How does a small protein grip a surface where positively charged arginines sit right beside nonpolar side chains, mostly on loops? It has to cover the greasy patches while giving the charges and exposed backbone suitable partners in place of water. Here that surface belongs to a DNA polymerase III beta sliding clamp C-terminal domain-containing protein from Levilactobacillus, and the binder is a nanobody. All structures and outcomes below come from computation, and none has been measured.

Target sequence: MKMNSDIEKMLKNVVKRVTDSRPPLQCVHFENGNAVVTDSHRLIKVKGVAPKDLKLDLNLADFSFPDINYPDTDRLMPKEFATKLTLTKDNVVAMLPSLKAMATEYFGKQRVVKLGISEECFKVSRTSLGAQSVQTVDFKPTDFSGEPIELSCDARYLADAFEDLTKIKDTRNRTLELKINTDLAPFLISTGNIDYLLTPVRVF

Starting nanobody: EVQLQASGGGLVQAGGSLRLSCAASRSISKFYESGWYRQAPGKQRELVASISGDGSTKYPDSVKGRFAISRDNAENTVYLQMNSLKPEDTAVYYCNTREEPLRDFWGQGTQVTVSS

The two are predicted to dock like this:
């Protein structure tokens, strides 16, 4: 098993928010050597952590092995990307306090951030309260290929992904890779054998 | 699985109206969101109307006051009423419905052409 306590906590953080009305999503799904969780807002796949012939669902709330039909999550995984970039874990950790502050809701829907992505800049910004101020944080990616892109994202889910992925103790994997197709499609944040899938918020 | 069938496109003169329909193969009344998007040649697909599960609607400034999205839960259909059409509204129009944020479904497009 290639799963340490940081990874197990990351998976548990997703499933613990799933209510009893959606019992399959309270489980970690093991199939084809992988472990998968989703709450339908984000999805995490940990690759190569189990035998390839193992197929089961583990309910983390009661540690049972229910006979359920887990959703086909492979269809959610993007196959093509127009934009790829590499962020250092150090820069992402430095960004986290600002990103978490942007995830705070004030007077309605303040939880959405804009990602401005180019070779020169990975920028996270929020326009607050009738355009009175703009909170922004940015740094230069260490690698970039493809087309510049702007998209909107839920700041809480982005902060969760960045925090959880940077907490994983793996001295060989000092970076996160972002892979994006369009401003409407789910995108990946990856480090090592872990894929974290988020979807953009669709705005005007 | 949800199948979406978009219809109601066609050729119309500037200032005219069209009503687009998006029929779903099963109930979408409890879905997170439904919407209409459009794509002109050489341009990116853009959102032109959305309706959330609670019935609230959103529009970009370019169509606000001219377009109206609605939902008929008994017919499992989402509509886009387009009034005061302009040549710049010419595009392929697509409907989309989202059961959950990560899970959505698209219809095939219907062409809207607005002549001057």
């Amino acid at each position: 098993m290639k799963m340490n306590s940081d990874i197990e906590k990351m998976l548990k953080n997703v499933v613990k928010r799933v209510t009893d009305s959606r019992p399959p999503l309270q489980c970690v799904h093991f199939e084809n050597g992988n472990a998968v969780v989703t709450d339908s807002h984000r999805l995490i796949k940990v690759k190569g952590v189990a035998p390839k012939d193992l197929k089961l669902d583990l309910n983390l709330a009661d540690f049972s092995f229910p006979d359920i039909n887990y959703p086909d999550t492979d269809r959610l995984m993007p196959k093509e990307f127009a934009t790829k970039l590499t962020l250092t874990k150090d820069n992402v950790v430095a960004m986290l306090p600002s990103l978490k502050a942007m995830a705070t809701e004030y007077f309605g829907k303040q939880r959405v951030v804009k990602l401005g992505i180019s070779e020169e800049c990975f920028k996270v910004s929020r326009t607050s309260l009738g355009a009175q101020s703009v909170q922004t944080v940015d740094f230069k990616p260490t690698d970039f290929s493809g087309e510049p892109i702007e998209l909107s994202c839920d700041a809480r889910y982005l902060a969760d992904a960045f925090e959880d992925l940077t907490k994983i103790k793996d001295t060989r994997n000092r970076t996160l890779e972002l892979k994006i197709n369009t401003d409407l499609a789910p995108f990946l944040i990856s480090t090592g054998n872990i894929d974290y899938l988020l979807t953009p918020v669709r705005v005007f | 699985e949800v199948q979406l069938q978009a219809s109601g496109g066609g050729l119309v003169q500037a200032g005219g109206s069209l009503r687009l329909s998006c029929a779903a193969s099963r109930s979408i009344s409890k879905f997170y969101e439904s919407g209409w998007y459009r794509q002109a040649p050489g341009k990116q697909r853009e959102l032109v109307a959305s309706i959330s599960g609670d019935g609230s609607t959103k529009y970009p400034d370019s169509v606000k006051g001219r377009f109206a999205i609605s939902r008929d839960n008994a017919e499992n259909t989402v509509y886009l009423q387009m009034n005061s059409l302009k040549p710049e509204d010419t595009a392929v129009y697509y409907c989309n419905t989202r059961e959950e944020p990560l899970r959505d479904f698209w219809g095939q497009g219907t062409q809207v052409t607005v002549s001057s």

Numbering runs sequentially along each chain, without an antibody scheme. In the starting model, the binder's CDR3 loop lies against target Ser40, His41 and Arg42 and also reaches Arg202. Framework residues meet target Leu184, Arg202 and Phe204, and CDR2 adds to the Phe204 contact. Each variant is built on and compared with the baseline, the best design so far.

What follows from p.Lys58Leu/p.Tyr59Leu/p.Glu100Trp/p.Pro101Ser? In CDR2, Lys58 rests on target Phe204 and Tyr59 grazes it, while in CDR3, Glu100 hydrogen-bonds to target Ser40 and Pro101 lies against His41.

The variant is expected to reduce affinity sharply, and it cannot be placed reliably on the target. A bulky indole and the loss of a rigid proline may disturb CDR3, but no single replacement can be blamed.

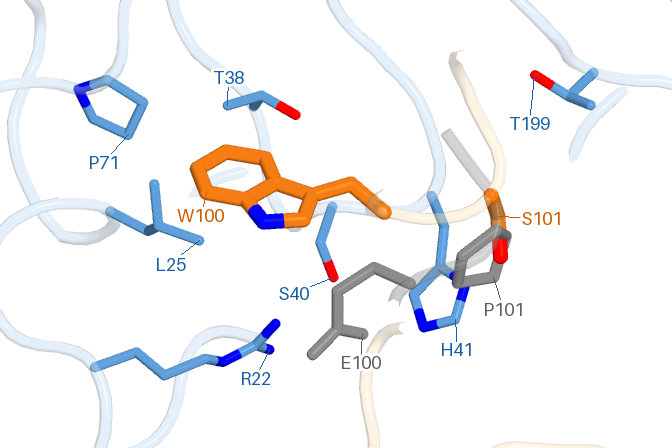
Binder p.Glu100Trp/p.Pro101Ser near target Arg22, Ser40 and His41, with old side chains gray, new ones orange and target residues blue. In every panel, a dashed line is a polar contact in that particular model; the description keeps to bonds found in a majority of the models.

How does p.Tyr59His/p.Pro101Met/p.Leu102Phe/p.Asp104Tyr fare? Binder Tyr59 skims target Phe204, Pro101 touches His41, and Asp104 forms a salt bridge with Arg202. Binder Leu102 makes a backbone-to-backbone hydrogen bond with target Ser40 and nestles among His41, Arg42, Pro186, Leu197 and Thr199.

A large reduction in affinity is expected, with no dependable binding geometry. Tyrosine cannot keep the salt bridge, and phenylalanine may fit poorly in the leucine's space.

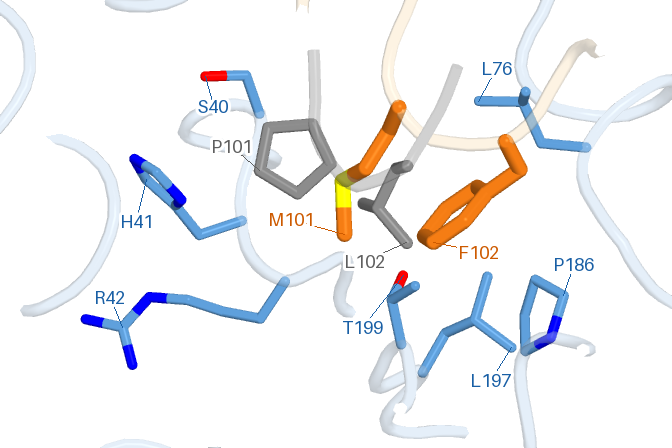
Binder p.Pro101Met/p.Leu102Phe beside target His41, Arg42, Pro186 and Leu197.

What does p.Ser34Met/p.Ser52Lys/p.Lys58Asn/p.Glu100Thr do? The two serines, in CDR1 and CDR2, have no steady target contact, whereas binder Lys58 touches target Phe204 and Glu100 bonds to Ser40.

It is expected to reduce affinity. Asn58 still meets Phe204, and Thr100 and binder Pro101 touch Ser40, but the hydrogen bond from position 100 is gone. Binder Tyr37 also loses its bond to target Arg202, and Leu102 its contact with Pro186. The missing hydrogen bonds are a plausible cause.

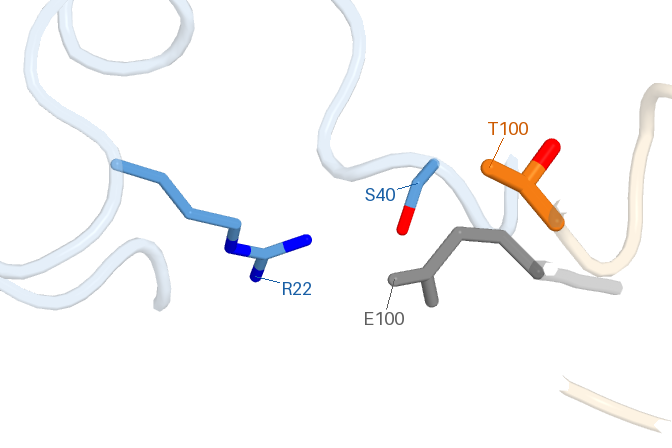
Binder p.Glu100Thr with target Arg22 and Ser40.

What is the effect of p.Lys58His/p.Tyr59Arg/p.Pro101Ser/p.Asp104Asn? The old CDR2 pair sits by target Phe204, the proline against His41, and the aspartate opposite Arg202.

This set is expected to reduce affinity greatly, and no convincing complex emerges. Asparagine keeps aspartate's size without its charge, so the lost salt bridge may matter, as may a looser CDR3.

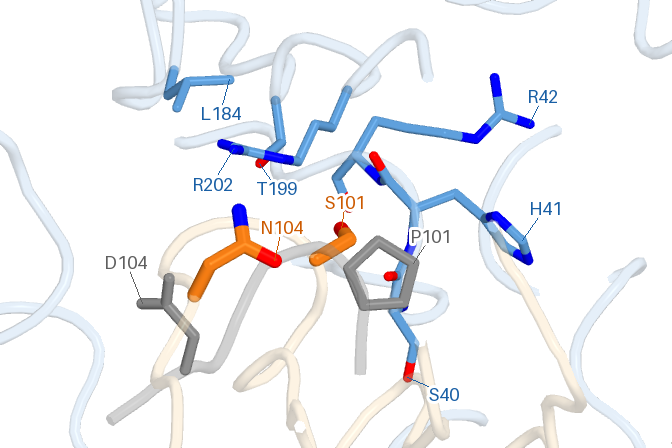
Binder p.Pro101Ser/p.Asp104Asn near target His41, Leu184 and Arg202.

What happens with p.Arg98Thr/p.Glu100Ser? Arg98 of CDR3 lies against target Arg202 despite their like charges, and binder Glu100 bonds to target Ser40.

The expected reduction in affinity is large, and the binder's placement becomes uncertain. Any relief of charge repulsion seems outweighed by shortening two side chains that reach the target.

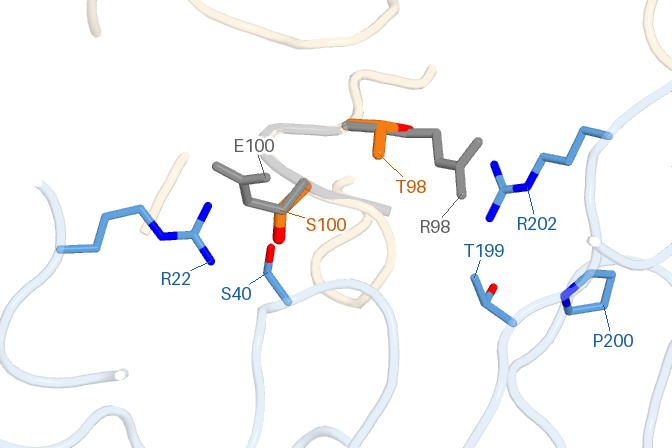
Binder p.Arg98Thr/p.Glu100Ser, overlaid on the baseline pose, with target Ser40 and Arg202.

How does p.Ser52Lys/p.Lys58Ile/p.Glu100Thr/p.Arg103Asn compare? Binder Ser52 and Arg103 have no lasting partners, while Lys58 and Glu100 meet target Phe204 and Ser40, respectively.

It is expected to reduce affinity severely, leaving no trustworthy pose. An earlier variant with Lys52 and Thr100 keeps its pose, so the other differences probably contribute, though the contacts do not show how.

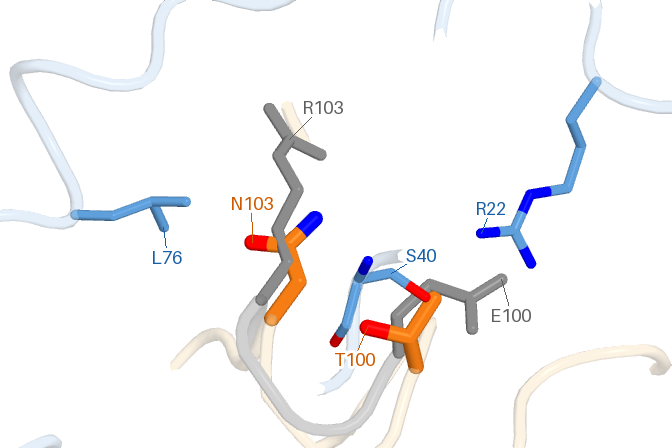
Binder p.Glu100Thr/p.Arg103Asn, overlaid on the baseline pose, with target Arg22, Ser40 and Leu76.

What comes of p.Lys58Leu/p.Tyr59His/p.Pro101Leu/p.Leu102Arg? The first two positions border target Phe204, the proline touches His41, and the leucine reaches Pro186 and Leu197.

A steep reduction in affinity is expected, and the model finds no clear way to seat the binder. Putting arginine's charge among partly nonpolar neighbours is one likely cost.

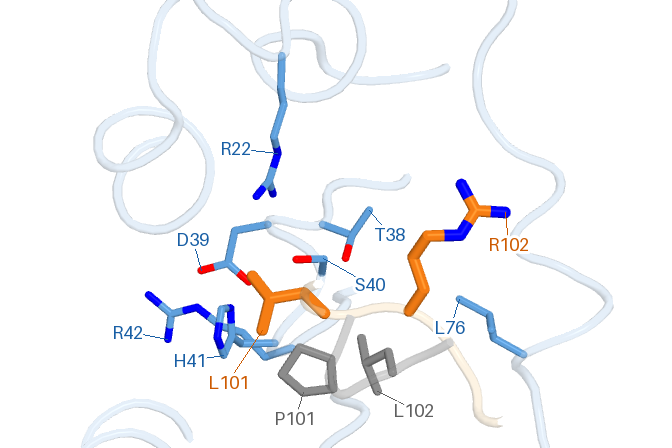
Binder p.Pro101Leu/p.Leu102Arg, overlaid on the baseline pose, with target Ser40, His41 and Arg42.

What about p.Lys58Arg/p.Arg98Ser/p.Glu100Pro/p.Leu102Ile? In that order, the old residues contact target Phe204, Arg202, Ser40 and the patch around Arg42 and Leu197.

Together these are expected to reduce affinity greatly, with no reliable pose. Two replacements are conservative, but proline restricts the backbone and removes a carboxylate, and even isoleucine branches differently from leucine. CDR3 may no longer match the surface.

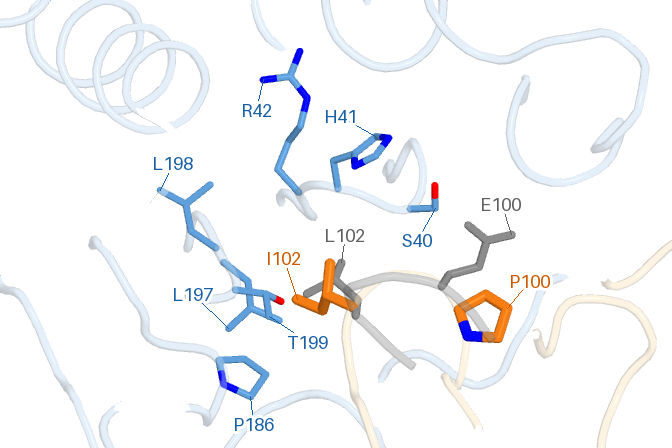
Binder p.Glu100Pro/p.Leu102Ile beside target Ser40, Arg42 and Leu197.

What results from p.Ser34Thr/p.Tyr59Leu? Binder Ser34 makes no steady contact, and Tyr59 only brushes target Phe204.

This pair is expected to enhance affinity and becomes the baseline. Thr34 still lacks a steady partner and Leu59 remains marginal, but framework Arg45 now touches target Leu184. The benefit may be indirect, through how the nanobody sits, and cannot be assigned to either replacement.

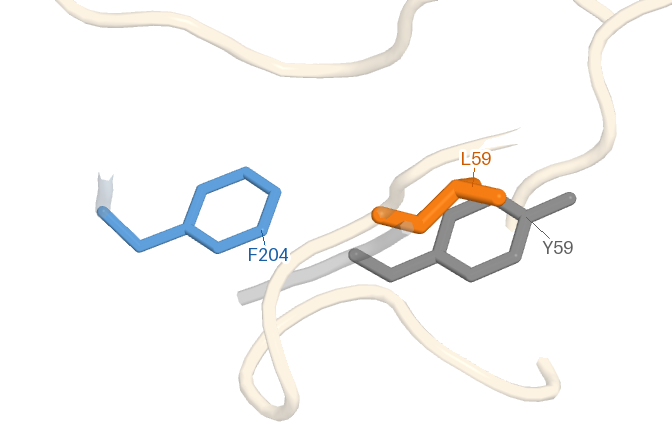
Binder p.Tyr59Leu beside target Phe204.

How does this baseline respond to p.Leu59Asn/p.Asn96Ser/p.Arg98Asn/p.Leu102Glu? Binder Leu59 grazes target Phe204, Asn96 hydrogen-bonds to Arg202, Arg98 leans on that same arginine, and Leu102 occupies the patch by Leu197.

The variant is expected to reduce affinity sharply and has no well-defined placement. Even with target Arg42 nearby, glutamate probably suits the leucine's niche poorly, and the hold on Arg202 may weaken too.

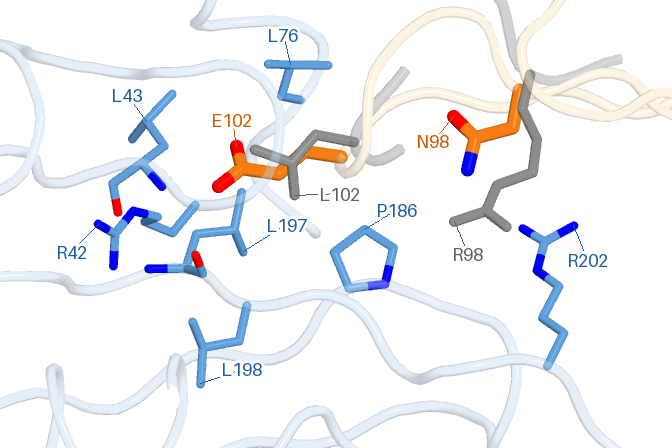
Binder p.Arg98Asn/p.Leu102Glu, overlaid on the baseline pose, with target Arg42, Leu197 and Arg202.

What follows from p.Ser50Gly/p.Asp54Asn/p.Lys58Asn/p.Asp104Glu? Ser50 and Asp54 of CDR2 lack steady contacts. In this baseline, binder Lys58 touches target Phe204 and bonds to the backbone of Arg202, whose charge pairs with binder Asp104.

The combination is expected to enhance affinity, and all four replacements pass into the baseline. The pose shifts: Asn58 keeps the backbone bond and now rests on target Val203, which Gly50 grazes, while Glu104 preserves the salt bridge. Binder Glu33 gains contact with target Arg202 and Val203, and binder Arg98 bonds to target Thr199. In exchange, framework Arg45 leaves Leu184, and framework Leu47 and Pro60 leave Phe204. Smaller CDR2 side chains and a longer acid may permit this seating, but their contributions are not separated.

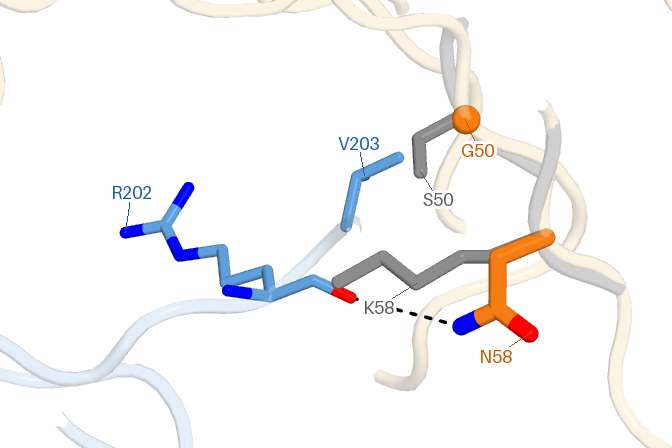
Binder p.Ser50Gly/p.Lys58Asn near target Arg202 and Val203, with the old binder overlaid on the new pose.

What does p.Ser52Lys/p.Arg98Glu/p.Glu100Thr/p.Arg103Asn do? Binder Ser52 skims target Val203, and binder Arg103 has no steady partner. Arg98 lies against target Arg202 and bonds to Thr199 and the Pro200 backbone, while Glu100 now pairs with target Arg22 as well as bonding to Ser40.

A large reduction in affinity is expected, without a credible pose. Glutamate at 98 would complement Arg202 in charge, but it cannot donate arginine's hydrogen bonds. Losing those and the Arg22 salt bridge may explain the result.

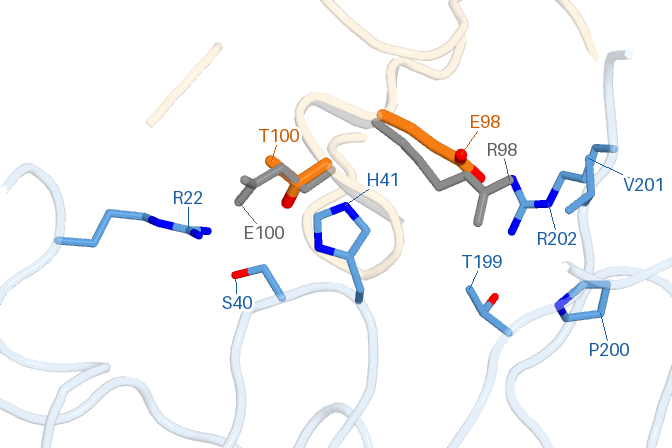
Binder p.Arg98Glu/p.Glu100Thr, overlaid on the baseline pose, with target Arg22, Thr199, Pro200 and Arg202.

How does p.Thr34Met/p.Glu100Thr fare? Binder Thr34 has no stable contact, and Glu100 engages target Arg22 and Ser40.

It is expected to reduce affinity. Thr100 bonds to Ser40, including its backbone, and touches target His41, while binder Ser52 and Arg103 gain contact with target Val203 and Ser40, respectively. These additions apparently do not repay the lost salt bridge, although Met34 may carry its own cost.

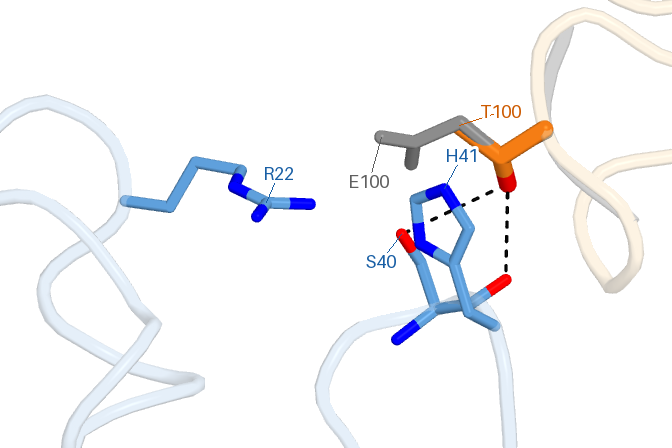
Binder p.Glu100Thr with target Arg22, Ser40 and His41.

What is the effect of p.Asn58Leu/p.Glu100Leu? The asparagine bonds to the target's Arg202 backbone and touches Val203, and the glutamate holds Arg22 and Ser40.

The pair is expected to reduce affinity greatly. Leu58, along with binder Ser52 and Ser56, meets target Phe204, and Leu100 touches Ser40. Binder Glu33 loses its packing against Val203, as does Tyr37 against target Leu184 and Arg202. Nonpolar contact seems a poor substitute for these polar bonds.

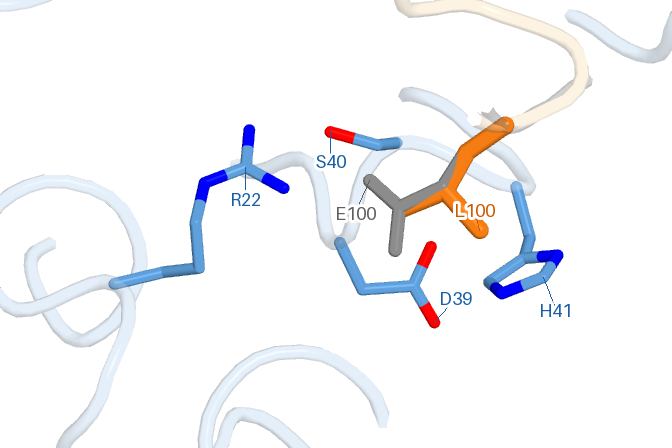
Binder p.Glu100Leu near target Arg22, Asp39 and Ser40.

What happens with p.Leu102Arg/p.Glu104Leu? Binder Leu102 bonds to the target's Ser40 backbone and lies against His41, Arg42 and Thr199, while binder Glu104 pairs with target Arg202.

The expected reduction in affinity is severe, and no dependable complex remains. The variant adds positive charge near Arg42 and removes a counter-charge for Arg202, both plausibly unfavorable.

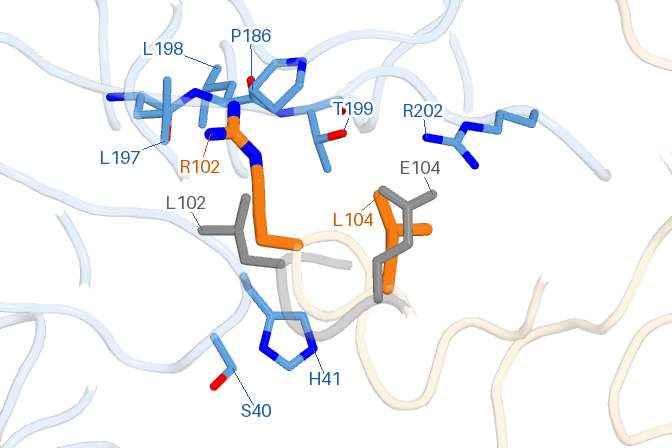
Binder p.Leu102Arg/p.Glu104Leu, overlaid on the baseline pose, with target Ser40, Thr199 and Arg202.

What comes of p.Ser56Thr/p.Pro101Met? Ser56 of CDR2 just reaches target Val203, and binder Pro101 rests on target His41.

This variant is expected to reduce affinity sharply, with its placement unresolved. Flexible methionine may fail to hold the loop shape that proline sets, though an effect of Thr56 cannot be excluded.

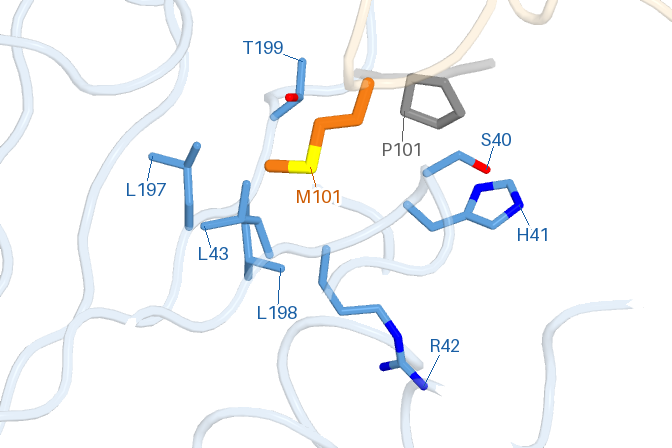
Binder p.Pro101Met beside target Ser40, His41 and Arg42.

How does p.Pro101Ser/p.Leu102Thr compare? Both old residues touch target His41, and the leucine also meets Ser40, Arg42 and Thr199.

A steep reduction in affinity is expected, and the binder has no clear seat. Small polar residues could in principle keep the backbone bond to Ser40, so lost rigidity and nonpolar bulk are the likelier causes.

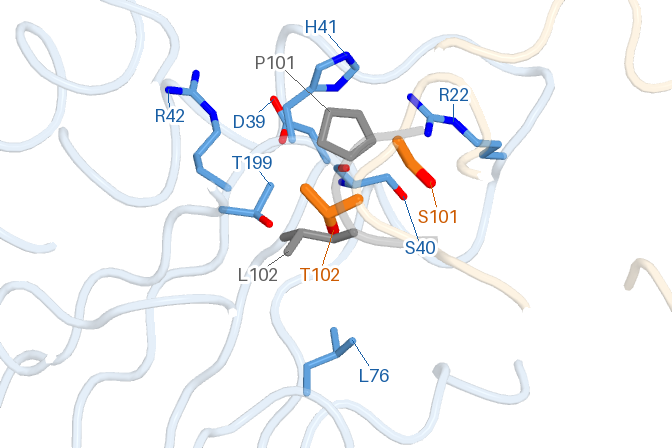
Binder p.Pro101Ser/p.Leu102Thr, overlaid on the baseline pose, with target Ser40, His41, Arg42 and Thr199.

What results from p.Glu33Lys/p.Asn96Leu? Glu33 of CDR1 forms a salt bridge with target Arg202 and touches Val203, while binder Asn96 now only skims Arg202.

It is expected to reduce affinity greatly, with no reliable geometry. Reversing the charge at 33 probably turns attraction into repulsion, and Leu96 may add to the cost.

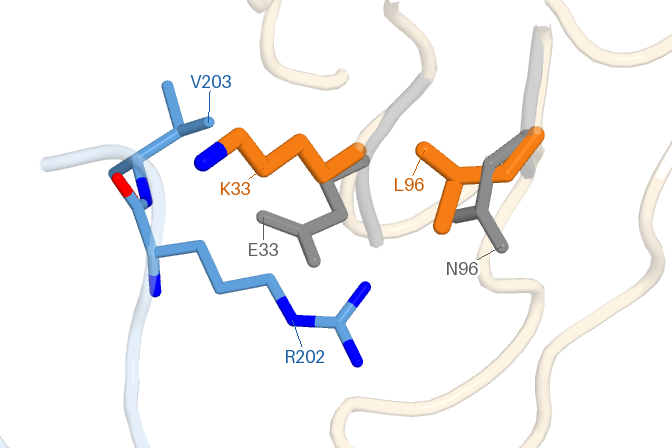
Binder p.Glu33Lys/p.Asn96Leu, overlaid on the baseline pose, with target Arg202 and Val203.

The best design overall carries p.Ser34Thr/p.Ser50Gly/p.Asp54Asn/p.Lys58Asn/p.Tyr59Leu/p.Asp104Glu. Together these are expected to enhance affinity greatly over the starting nanobody, and the interface is modelled with confidence.

Final sequence: EVQLQASGGGLVQAGGSLRLSCAASRSISKFYETGWYRQAPGKQRELVAGISGNGSTNLPDSVKGRFAISRDNAENTVYLQMNSLKPEDTAVYYCNTREEPLREFWGQGTQVTVSS

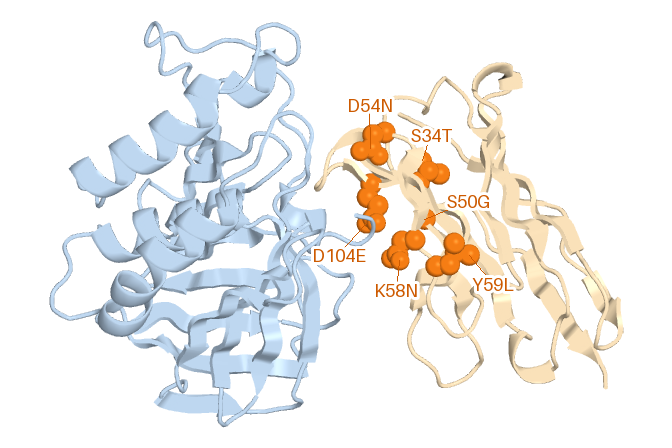
The whole final complex, with the target pale blue, the binder pale orange and side chains that differ from the start as orange spheres.

The predictions favor a binder that meets the target's arginines with acids: Glu33 and Glu104 around target Arg202, and Glu100 at target Arg22 and Ser40. Hydrogen-bonding side chains support them, with binder Tyr37 engaging Arg202 while covering Leu184, Asn58 reaching the Arg202 backbone, and Arg98 reaching target Thr199 and Pro200 despite the nearby like charge. Against target Ser40 to Arg42, they favor a rigid proline at binder position 101 and a nonpolar leucine at 102.

They disfavor removing or reversing those acidic charges, replacing Arg98, and exchanging the proline or leucine, even for other nonpolar residues. Because replacements always come in groups, these preferences are inferences. The predicted gains come from variants that adjust CDR2 and peripheral positions while conserving the chemistry of CDR3.